The target was a DNA-binding protein from Alphaproteobacteria.

Target sequence: MSNTPINEYIDTNQLAERTSIAVSTWTKHRLRGSGPAFKKVGRRCIYDWQEVVKWLDGQTRLSTSDAP

Starting nanobody, numbered sequentially along the chain: EVQLLESGGGLVQPGGSLRLSCAASGRTSSIAAVGWFRQAPGKGREFVATIIWYGPSTYYGDSVKGRFTISRDNSKNTAYLQMNSLRAEDTAVYYCAAAVKYPIKLTGEELFDYWGQGTQVTVSS

Here is the predicted structure of the unmutated complex.
């Protein structure tokens, strides 16, 4: 039995809540293949939160600084 | 539930350097961003720096830009604040904070869900 979930998976409603981006926008990204990776489990689409954060960071930037 | 523990504070001379650490534990998989804030006696909390937890983007307050560098080591669930060219006005309790929602603006303390207890930094000759 796995003792530790390493990644956090969330559904499209949780994704909208955590990002302030509407469910309909995420649905369009799935249809167009333009969003973060997702898995389909039955009728549900789930996302790896780490991959969502990584994808969002690649779409927008909050600041630029020299990397240490 | 994310727990944050700051360390590395202390007394340093003007012009000196100090590195703060913020160790995260608990549901660290939920973190989207980590930030540093500071509070001098009798003042409100001031934004210092933020880093996106799974990307390279960083943001700095105007008063520390060019002197402080935020970084992270995800394998240790730890963020760092490298503080160079320290001044007396940098004297404060420094808090790290974690956001579990992807924030549109990373300067407001209201966007951060979990907070550490703080570590004192004192810049004095």
């Amino acid at each position: 039995m796995s003792n530790t979930p390493i990644n956090e998976y969330i559904d499209t409603n949780q994704l909208a809540e955590r990002t302030s981006i509407a469910v309909s926008t995420w649905t369009k990204h799935r249809l167009r293949g333009s969003g973060p990776a997702f898995k389909k489990v039955g009728r549900r689409c789930i996302y790896d939160w780490q991959e969502v954060v990584k994808w969002l960071d690649g779409q927008t930037r909050l600041s630029t600084s020299d990397a240490p | 539930e994310v727990q944050l523990l700051e360390s590395g504070g202390g007394l340093v001379q003007p012009g000196g350097s100090l590195r703060l650490s913020c160790a995260a534990s608990g549901r660290t998989s939920s973190i989207a961003a980590v930030g540093w804030f500071r509070q001098a006696p009798g003042k409100g909390r001031e934004f210092v720096a933020t880093i996106i937890w799974y990307g390279p983007s960083t943001y700095y307050g105007d008063s520390v830009k060019g002197r402080f560098t935020i970084s992270r080591d995800n394998s240790k669930n730890t963020a760092y604040l490298q503080m160079n060219s320290l001044r007396a006005e940098d004297t404060a309790v420094y808090y790290c904070a974690a956001a579990v929602k992807y924030p549109i603006k990373l300067t407001g303390e209201e966007l951060f869900d979990y907070w550490g207890q703080g570590t004192q930094v004192t810049v004095s000759s």

All structures and changes in binding described here were computed predictions, and none was confirmed by measurement.

## Mutant 1

The nanobody received Y to H at position 54 and T to S at position 58. Y54 had rested against target Q50, V53 and K54, while T58 had no steady partner. The variant behaved as a compromised binder in the prediction, so the starting design remained the incumbent. It could not be placed reliably on the target, perhaps because the smaller, more polar histidine covered that helix less well.

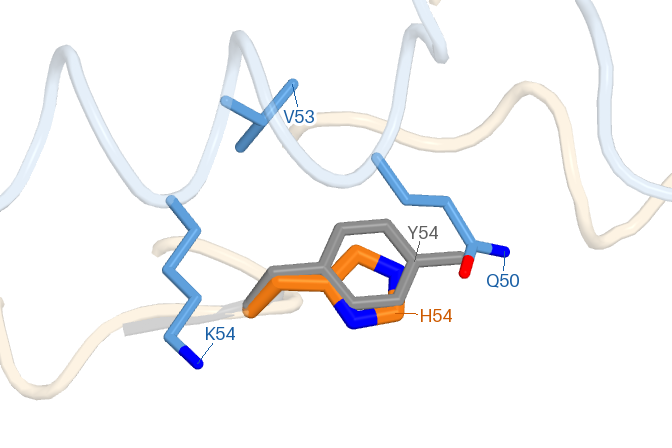
Y to H at position 54 beside target Q50, V53 and K54, with the old side chain gray, the new one orange and target residues blue. Each close-up shows one of several predicted models, with close polar atoms joined by dashes; the text goes by what most predictions agree on, which may be fewer bonds.

## Mutant 2

A to Y at position 32 accompanied Y to M at position 54. A32 had lain against target W49, and Y54 against target Q50, V53 and K54. Binding-wise, the variant was predicted to be severely impaired. No dependable complex emerged. Crowding by the new tyrosine and loss of the ring at position 54 were both plausible causes.

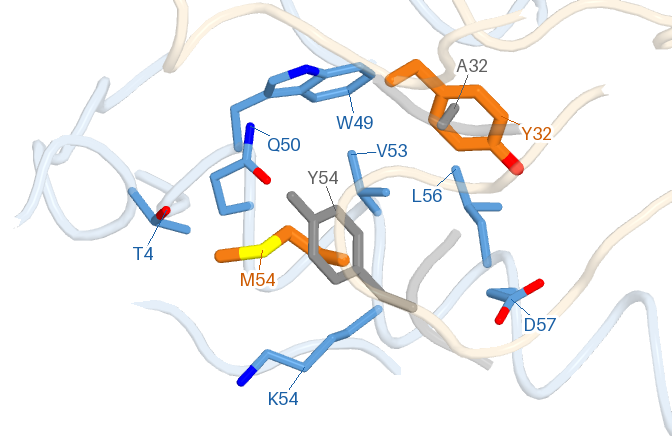
Y to M at position 54 and A to Y at position 32, near target W49, Q50, V53 and K54.

## Mutant 3

The mutations were S to I at position 30 and Y to R at position 59. S30 had formed backbone hydrogen bonds with target E8 and W49; Y59 had no lasting contact. Against the incumbent, the variant was predicted to bind about the same, and it was not retained. I30 kept the bond to W49 and leaned on E8, while R59 formed a salt bridge with target D66. Gains and losses may have cancelled.

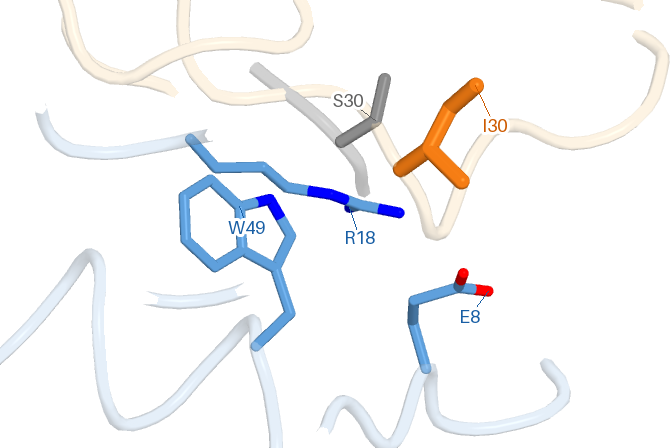
S to I at position 30, near target E8, R18 and W49.

## Mutant 4

S to K at position 29 was paired with I to P at position 104. S29 had hydrogen-bonded to target E8, and I104 had grazed target S20. The variant behaved as an improved binder in the prediction and became the incumbent. K29 lay against target P5, whereas P104 had no steady partner. The lysine's reach or a loop stiffened by proline could have helped, but their effects were not separated.

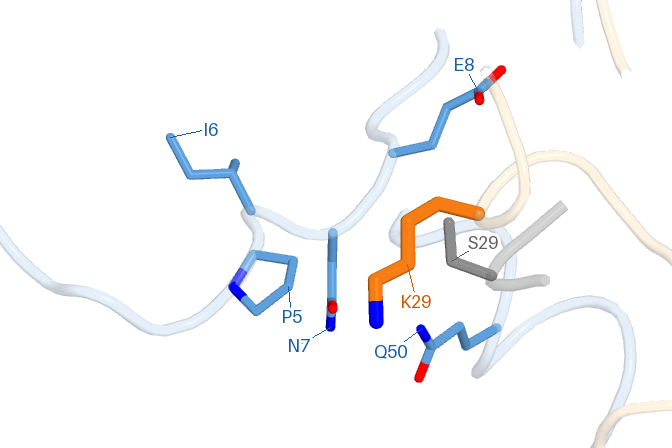
S to K at position 29, near target P5 and E8.

## Mutant 5

This mutant carried R to K at position 27 and G to S at position 55. R27 had formed a salt bridge with target E8, near the like-charged target R18; G55 had brushed target D57. Predicted binding was greatly impaired. K27 scarcely reached E8, suggesting that charge alone could not replace arginine. S55 hydrogen-bonded to D57, but binder S57 lost its backbone bond to that aspartate, and contacts gained elsewhere apparently did not compensate.

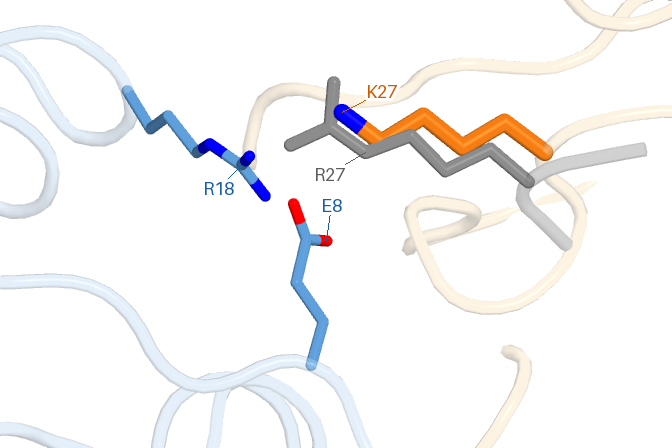
R to K at position 27, near target E8 and R18.

## Mutant 6

Y to Q at position 54 came with S to L at position 57. Y54 had covered target Q50 and V53, and S57 had hydrogen-bonded to target D57 and R61. Relative to the incumbent, the variant was expected to bind far more weakly. Its placement was uncertain. Removing an aromatic face and a hydroxyl together probably cost both packing and polar pairing.

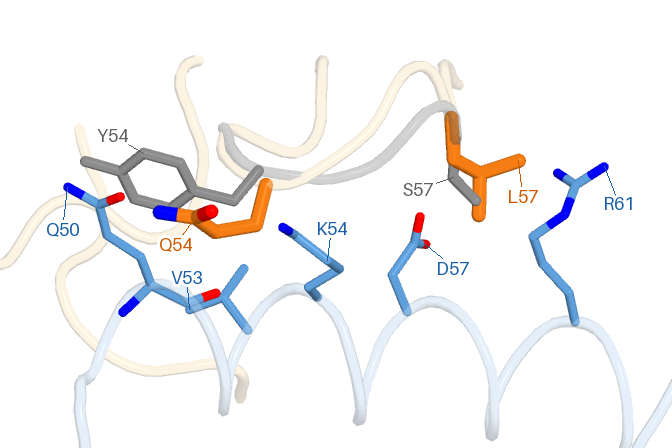
Y to Q at position 54 and S to L at position 57, overlaid on the earlier pose near target Q50, V53, D57 and R61.

## Mutant 7

K to S at position 29 restored the original residue, alongside I to M at position 52. K29 had touched target P5, and I52 target D57. The variant behaved as a badly compromised binder in the model. S29 regained its hydrogen bond to target E8 and M52 still met D57, so the contacts did not explain the decline.

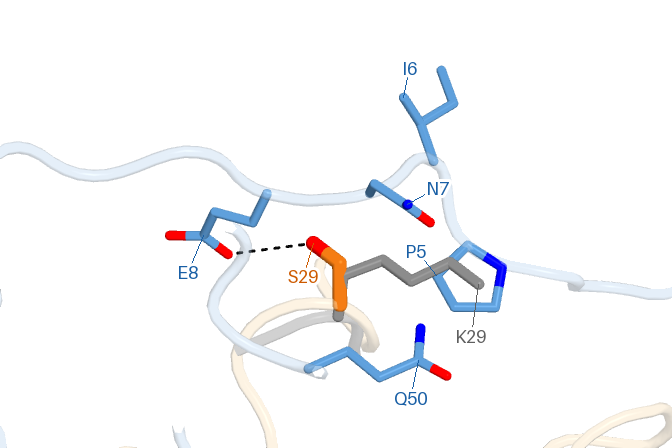
K to S at position 29, near target P5 and E8.

## Mutant 8

The mutations were G to Y at position 55 and K to W at position 101. G55 had skimmed target D57, while K101 had lain along target R18. Binding-wise, the computed result was a large impairment. No reliable arrangement was found, possibly because one or both bulky rings lacked room.

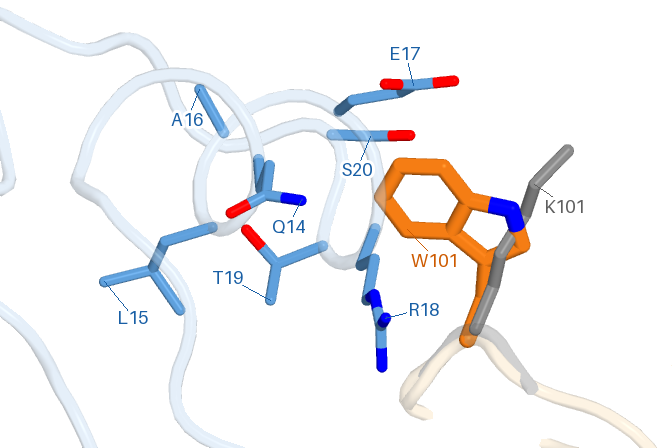
K to W at position 101, overlaid on the earlier pose near target E17, R18 and T19.

## Mutant 9

Y to P at position 59 joined Y to F at position 102. In the incumbent, Y59 had rested on target P68. Y102 had paired backbones with target R18, contacted target V53 and L56, and hydrogen-bonded to the backbone of target D57. The variant was predicted to bind more weakly than the incumbent. F102 preserved the backbone pairing and packing but lacked the hydroxyl bond, and P59 only grazed target T64. Either loss could have mattered.

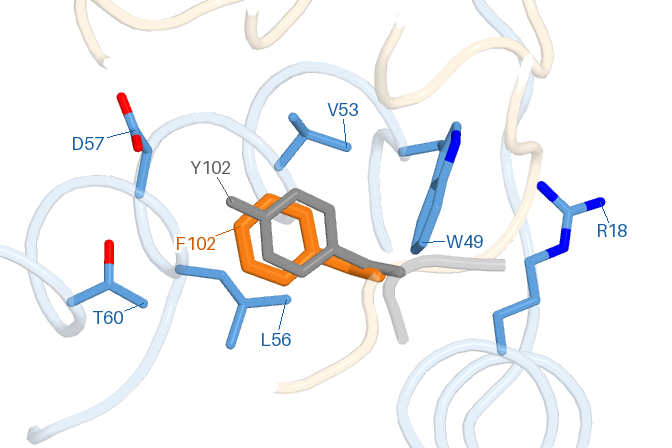
Y to F at position 102, near target R18, V53, L56 and D57.

## Mutant 10

P to A at position 103 and T to I at position 107 altered CDR3 residues that had no steady target contact. The variant behaved as an improved binder in the calculation and became the incumbent. Neither new residue engaged the target steadily, but binder Y102 gained a hydrogen bond to the backbone of target L56 and traded packing against target V53 for target D57. The benefit was probably indirect, through a reseating of the loop.

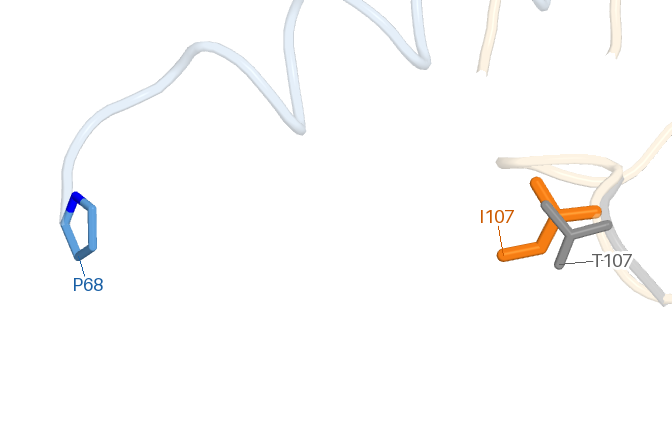
T to I at position 107, with target P68.

## Mutant 11

I to F at position 52 was combined with Y to F at position 102. I52 had abutted target D57. Y102 had lain against target L56 and D57, hydrogen-bonding to target T60 and the backbones of target R18 and L56. Modelled binding was severely impaired. Both phenylalanines maintained the packing, and the R18 pairing survived, but the bonds to L56 and T60 disappeared. This again implicated the hydroxyl, although the bulk of F52 may have contributed.

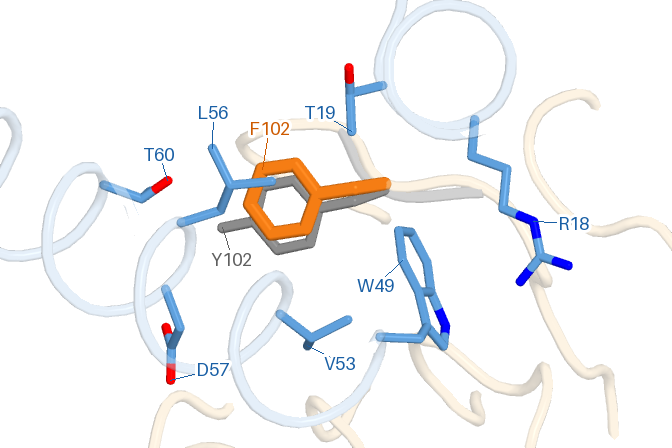
Y to F at position 102, near target R18, L56, D57 and T60.

## Mutant 12

This mutant bore Y to F at position 54 and Y to N at position 102. Y54 had covered target Q50 and V53, and Y102 had engaged target R18, L56, D57 and T60. Compared with the incumbent, it was predicted to bind far more weakly. Its position remained unresolved. The short asparagine seemed the likelier cause, but the conservative change at position 54 was never tested alone.

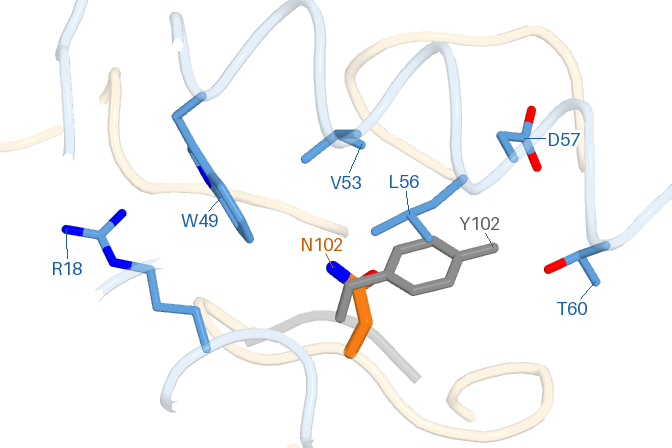
Y to N at position 102, overlaid on the earlier pose near target R18, L56, D57 and T60.

## Mutant 13

R to A at position 27 accompanied Y to I at position 54. R27 had paired with target E8, and Y54 had rested on target Q50 and V53. The variant behaved as a heavily compromised binder in the prediction. No trustworthy complex resulted, plausibly because alanine could not form a salt bridge and branched isoleucine could not mimic a flat ring.

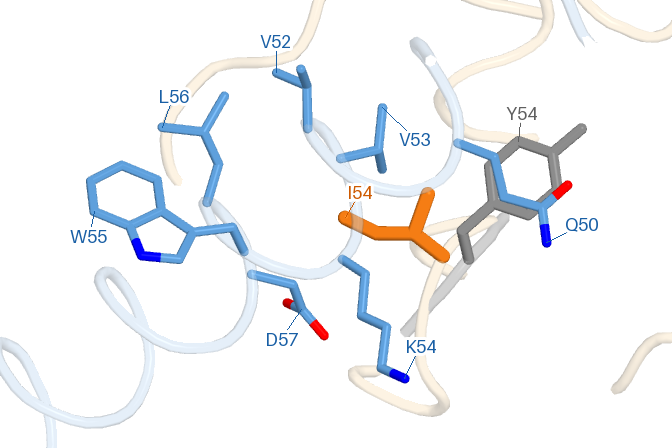
Y to I at position 54, overlaid on the earlier pose near target Q50, V53 and K54.

## Mutant 14

The mutations were S to Y at position 57 and P to S at position 104. S57 had bonded to target D57 through backbone and side chain, while P104 had lightly touched target T60. Binding-wise, the variant was predicted to be greatly impaired. It had no well-defined placement. Tyrosine may have been too large for the serine's site, and losing proline may have loosened CDR3.

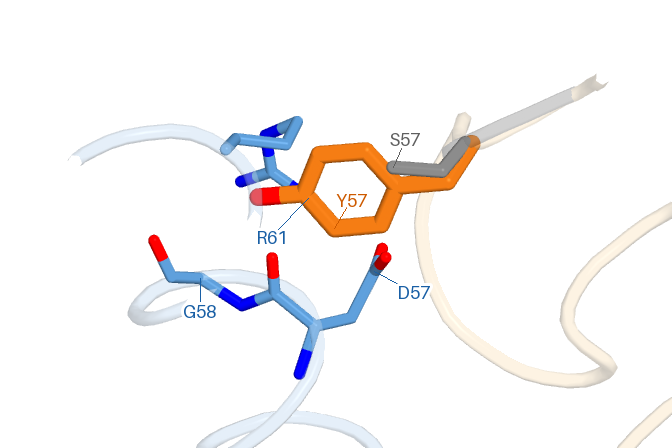
S to Y at position 57, overlaid on the earlier pose near target D57, G58 and R61.

## Mutant 15

S to A at position 30 came with S to G at position 57. S30 had made backbone hydrogen bonds to target E8 and W49, and S57 had bonded to target D57. Against the incumbent, much weaker binding was computed. A30 merely brushed target R18, G57 scarcely met D57, and binder Y102 lost its packing there. Since even backbone bonds vanished, the serines may have helped to position their loops.

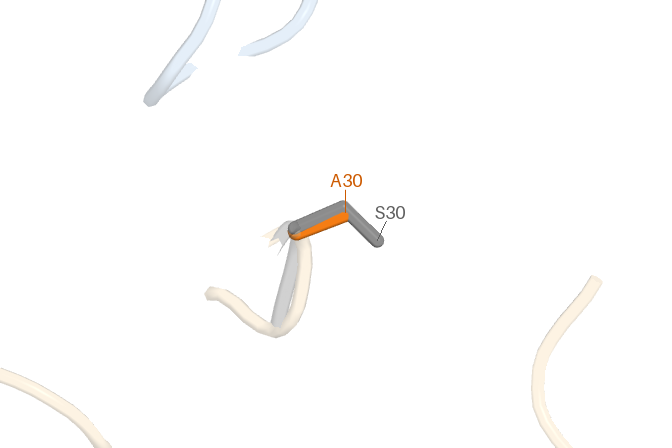
S to A at position 30, with the old binder overlaid on the new pose.

## Mutant 16

S to Y at position 57 was paired with Y to L at position 102. Both old residues had contacted target D57, and Y102 had also reached target R18, L56 and T60. The variant behaved as a severely compromised binder in the model. Its contacts could not be assigned reliably, but disturbing both partners of D57 was a reasonable explanation.

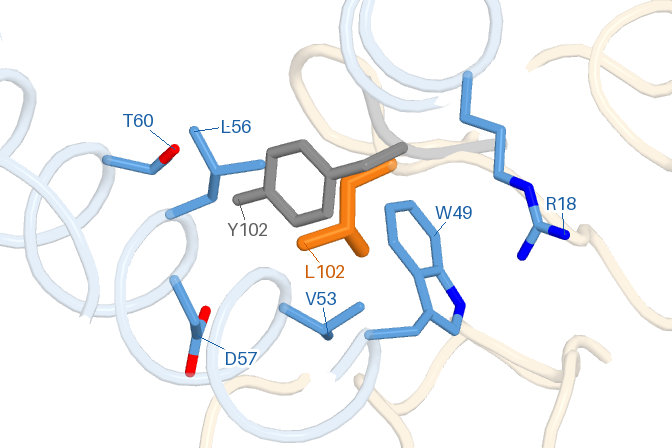
Y to L at position 102, overlaid on the earlier pose near target R18, L56, D57 and T60.

## Mutant 17

R to E at position 27 joined G to S at position 55. R27 had formed the salt bridge to target E8, and G55 had grazed target D57. Predicted binding was sharply impaired. E27 found no steady partner, consistent with repulsion by E8. S55 bonded to target D57 and R61, and binder K29 and Y54 gained contacts. However, binder A32 left target W49, Y102 lost its bond to target L56, and S57 again lost its backbone bond to D57, suggesting competition from S55.

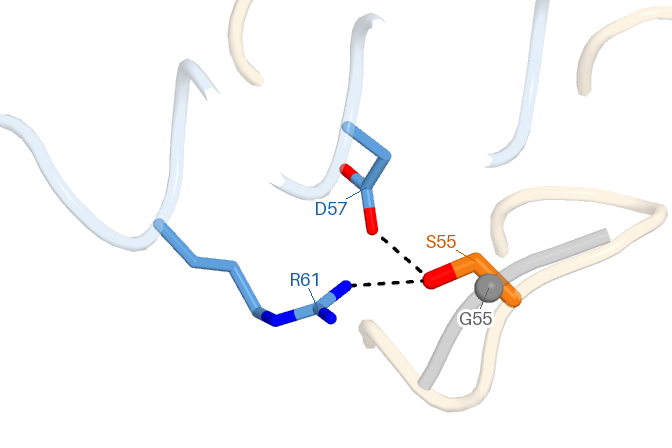
G to S at position 55, near target D57 and R61.

## Mutant 18

This mutant carried K to R at position 29 and Y to H at position 54. K29 had only skirted target P5 through E8 and W49, while Y54 had covered target Q50 and V53. The variant was expected to bind more weakly than the incumbent. R29 lay against Q50 and hydrogen-bonded to it, and H54 retained the tyrosine's partners, so the contacts offered no clear explanation.

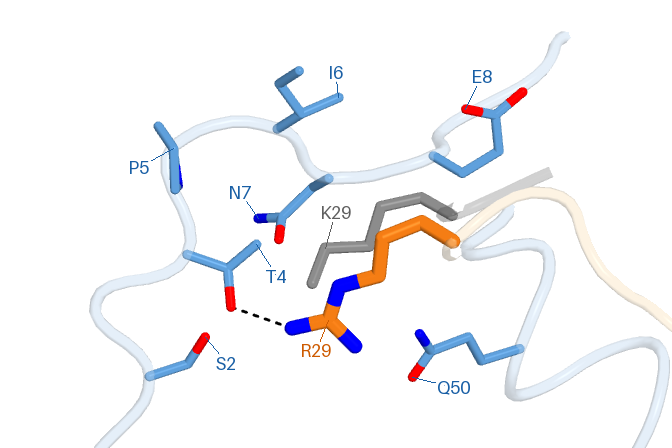
K to R at position 29, near target P5, E8 and Q50.

## Mutant 19

P to S at position 56 was combined with P to I at position 104. P56 had rested against target R61, and P104 had skimmed target T60. The variant behaved as a greatly compromised binder in the prediction. No dependable placement emerged, perhaps because removing the prolines left CDR2 and CDR3 more flexible.

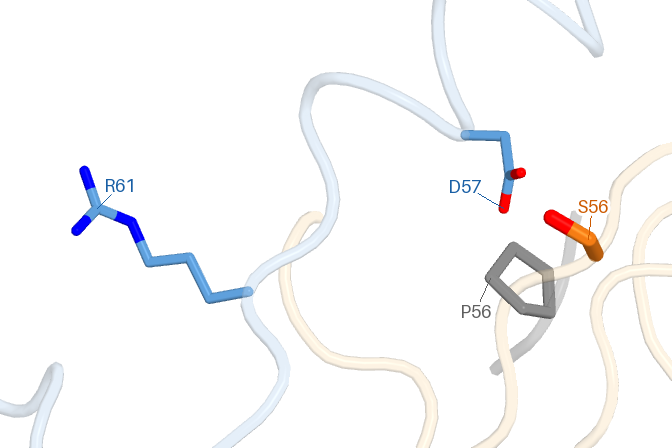
P to S at position 56, near target D57 and R61.

## The resulting design and the target's preferences

The best design overall was mutant 10: EVQLLESGGGLVQPGGSLRLSCAASGRTKSIAAVGWFRQAPGKGREFVATIIWYGPSTYYGDSVKGRFTISRDNSKNTAYLQMNSLRAEDTAVYYCAAAVKYAPKLIGEELFDYWGQGTQVTVSS

It carried S to K at position 29, P to A at position 103, I to P at position 104 and T to I at position 107. It was predicted to bind far better than the starting nanobody, with moderate confidence in the modelled interface.

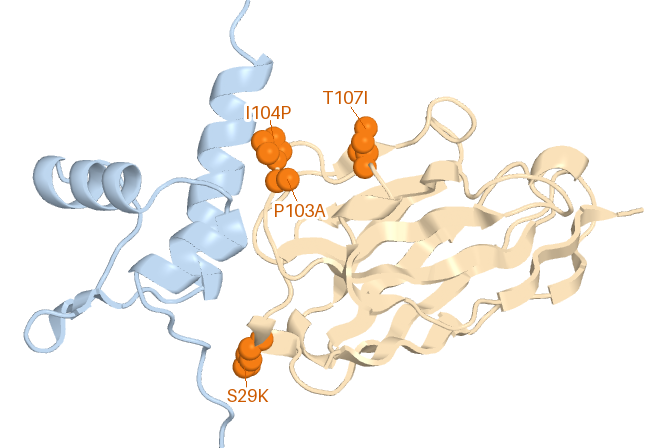
The whole final complex, with the target pale blue, the binder pale orange and side chains that differ from the start as orange spheres.

The predictions favored a tyrosine at binder position 102, with its backbone paired to target R18, its ring against target L56 and D57, and its hydroxyl available for hydrogen bonds. In CDR2 they favored Y54 over target Q50 and V53, a small hydroxyl-bearing S57 and an aliphatic I52 at target D57, glycine at position 55, and P56 against target R61. In CDR1 they favored R27 for the salt bridge to target E8, a backbone at position 30 that bonded to target W49, and a small A32 against that tryptophan. Binder K101 supplied a slender chain along target R18.

Because mutations came in pairs, these individual preferences remained inferences. Predicted binding fell in every mutant that replaced R27, Y54, S57 or Y102, or put a large ring at position 32, 52, 55 or 101, and extra hydrogen bonds did not ensure a gain. The predictions instead favored leaving that core intact and adjusting its margins, with lysine at position 29 and alanine, proline and isoleucine at CDR3 positions 103, 104 and 107.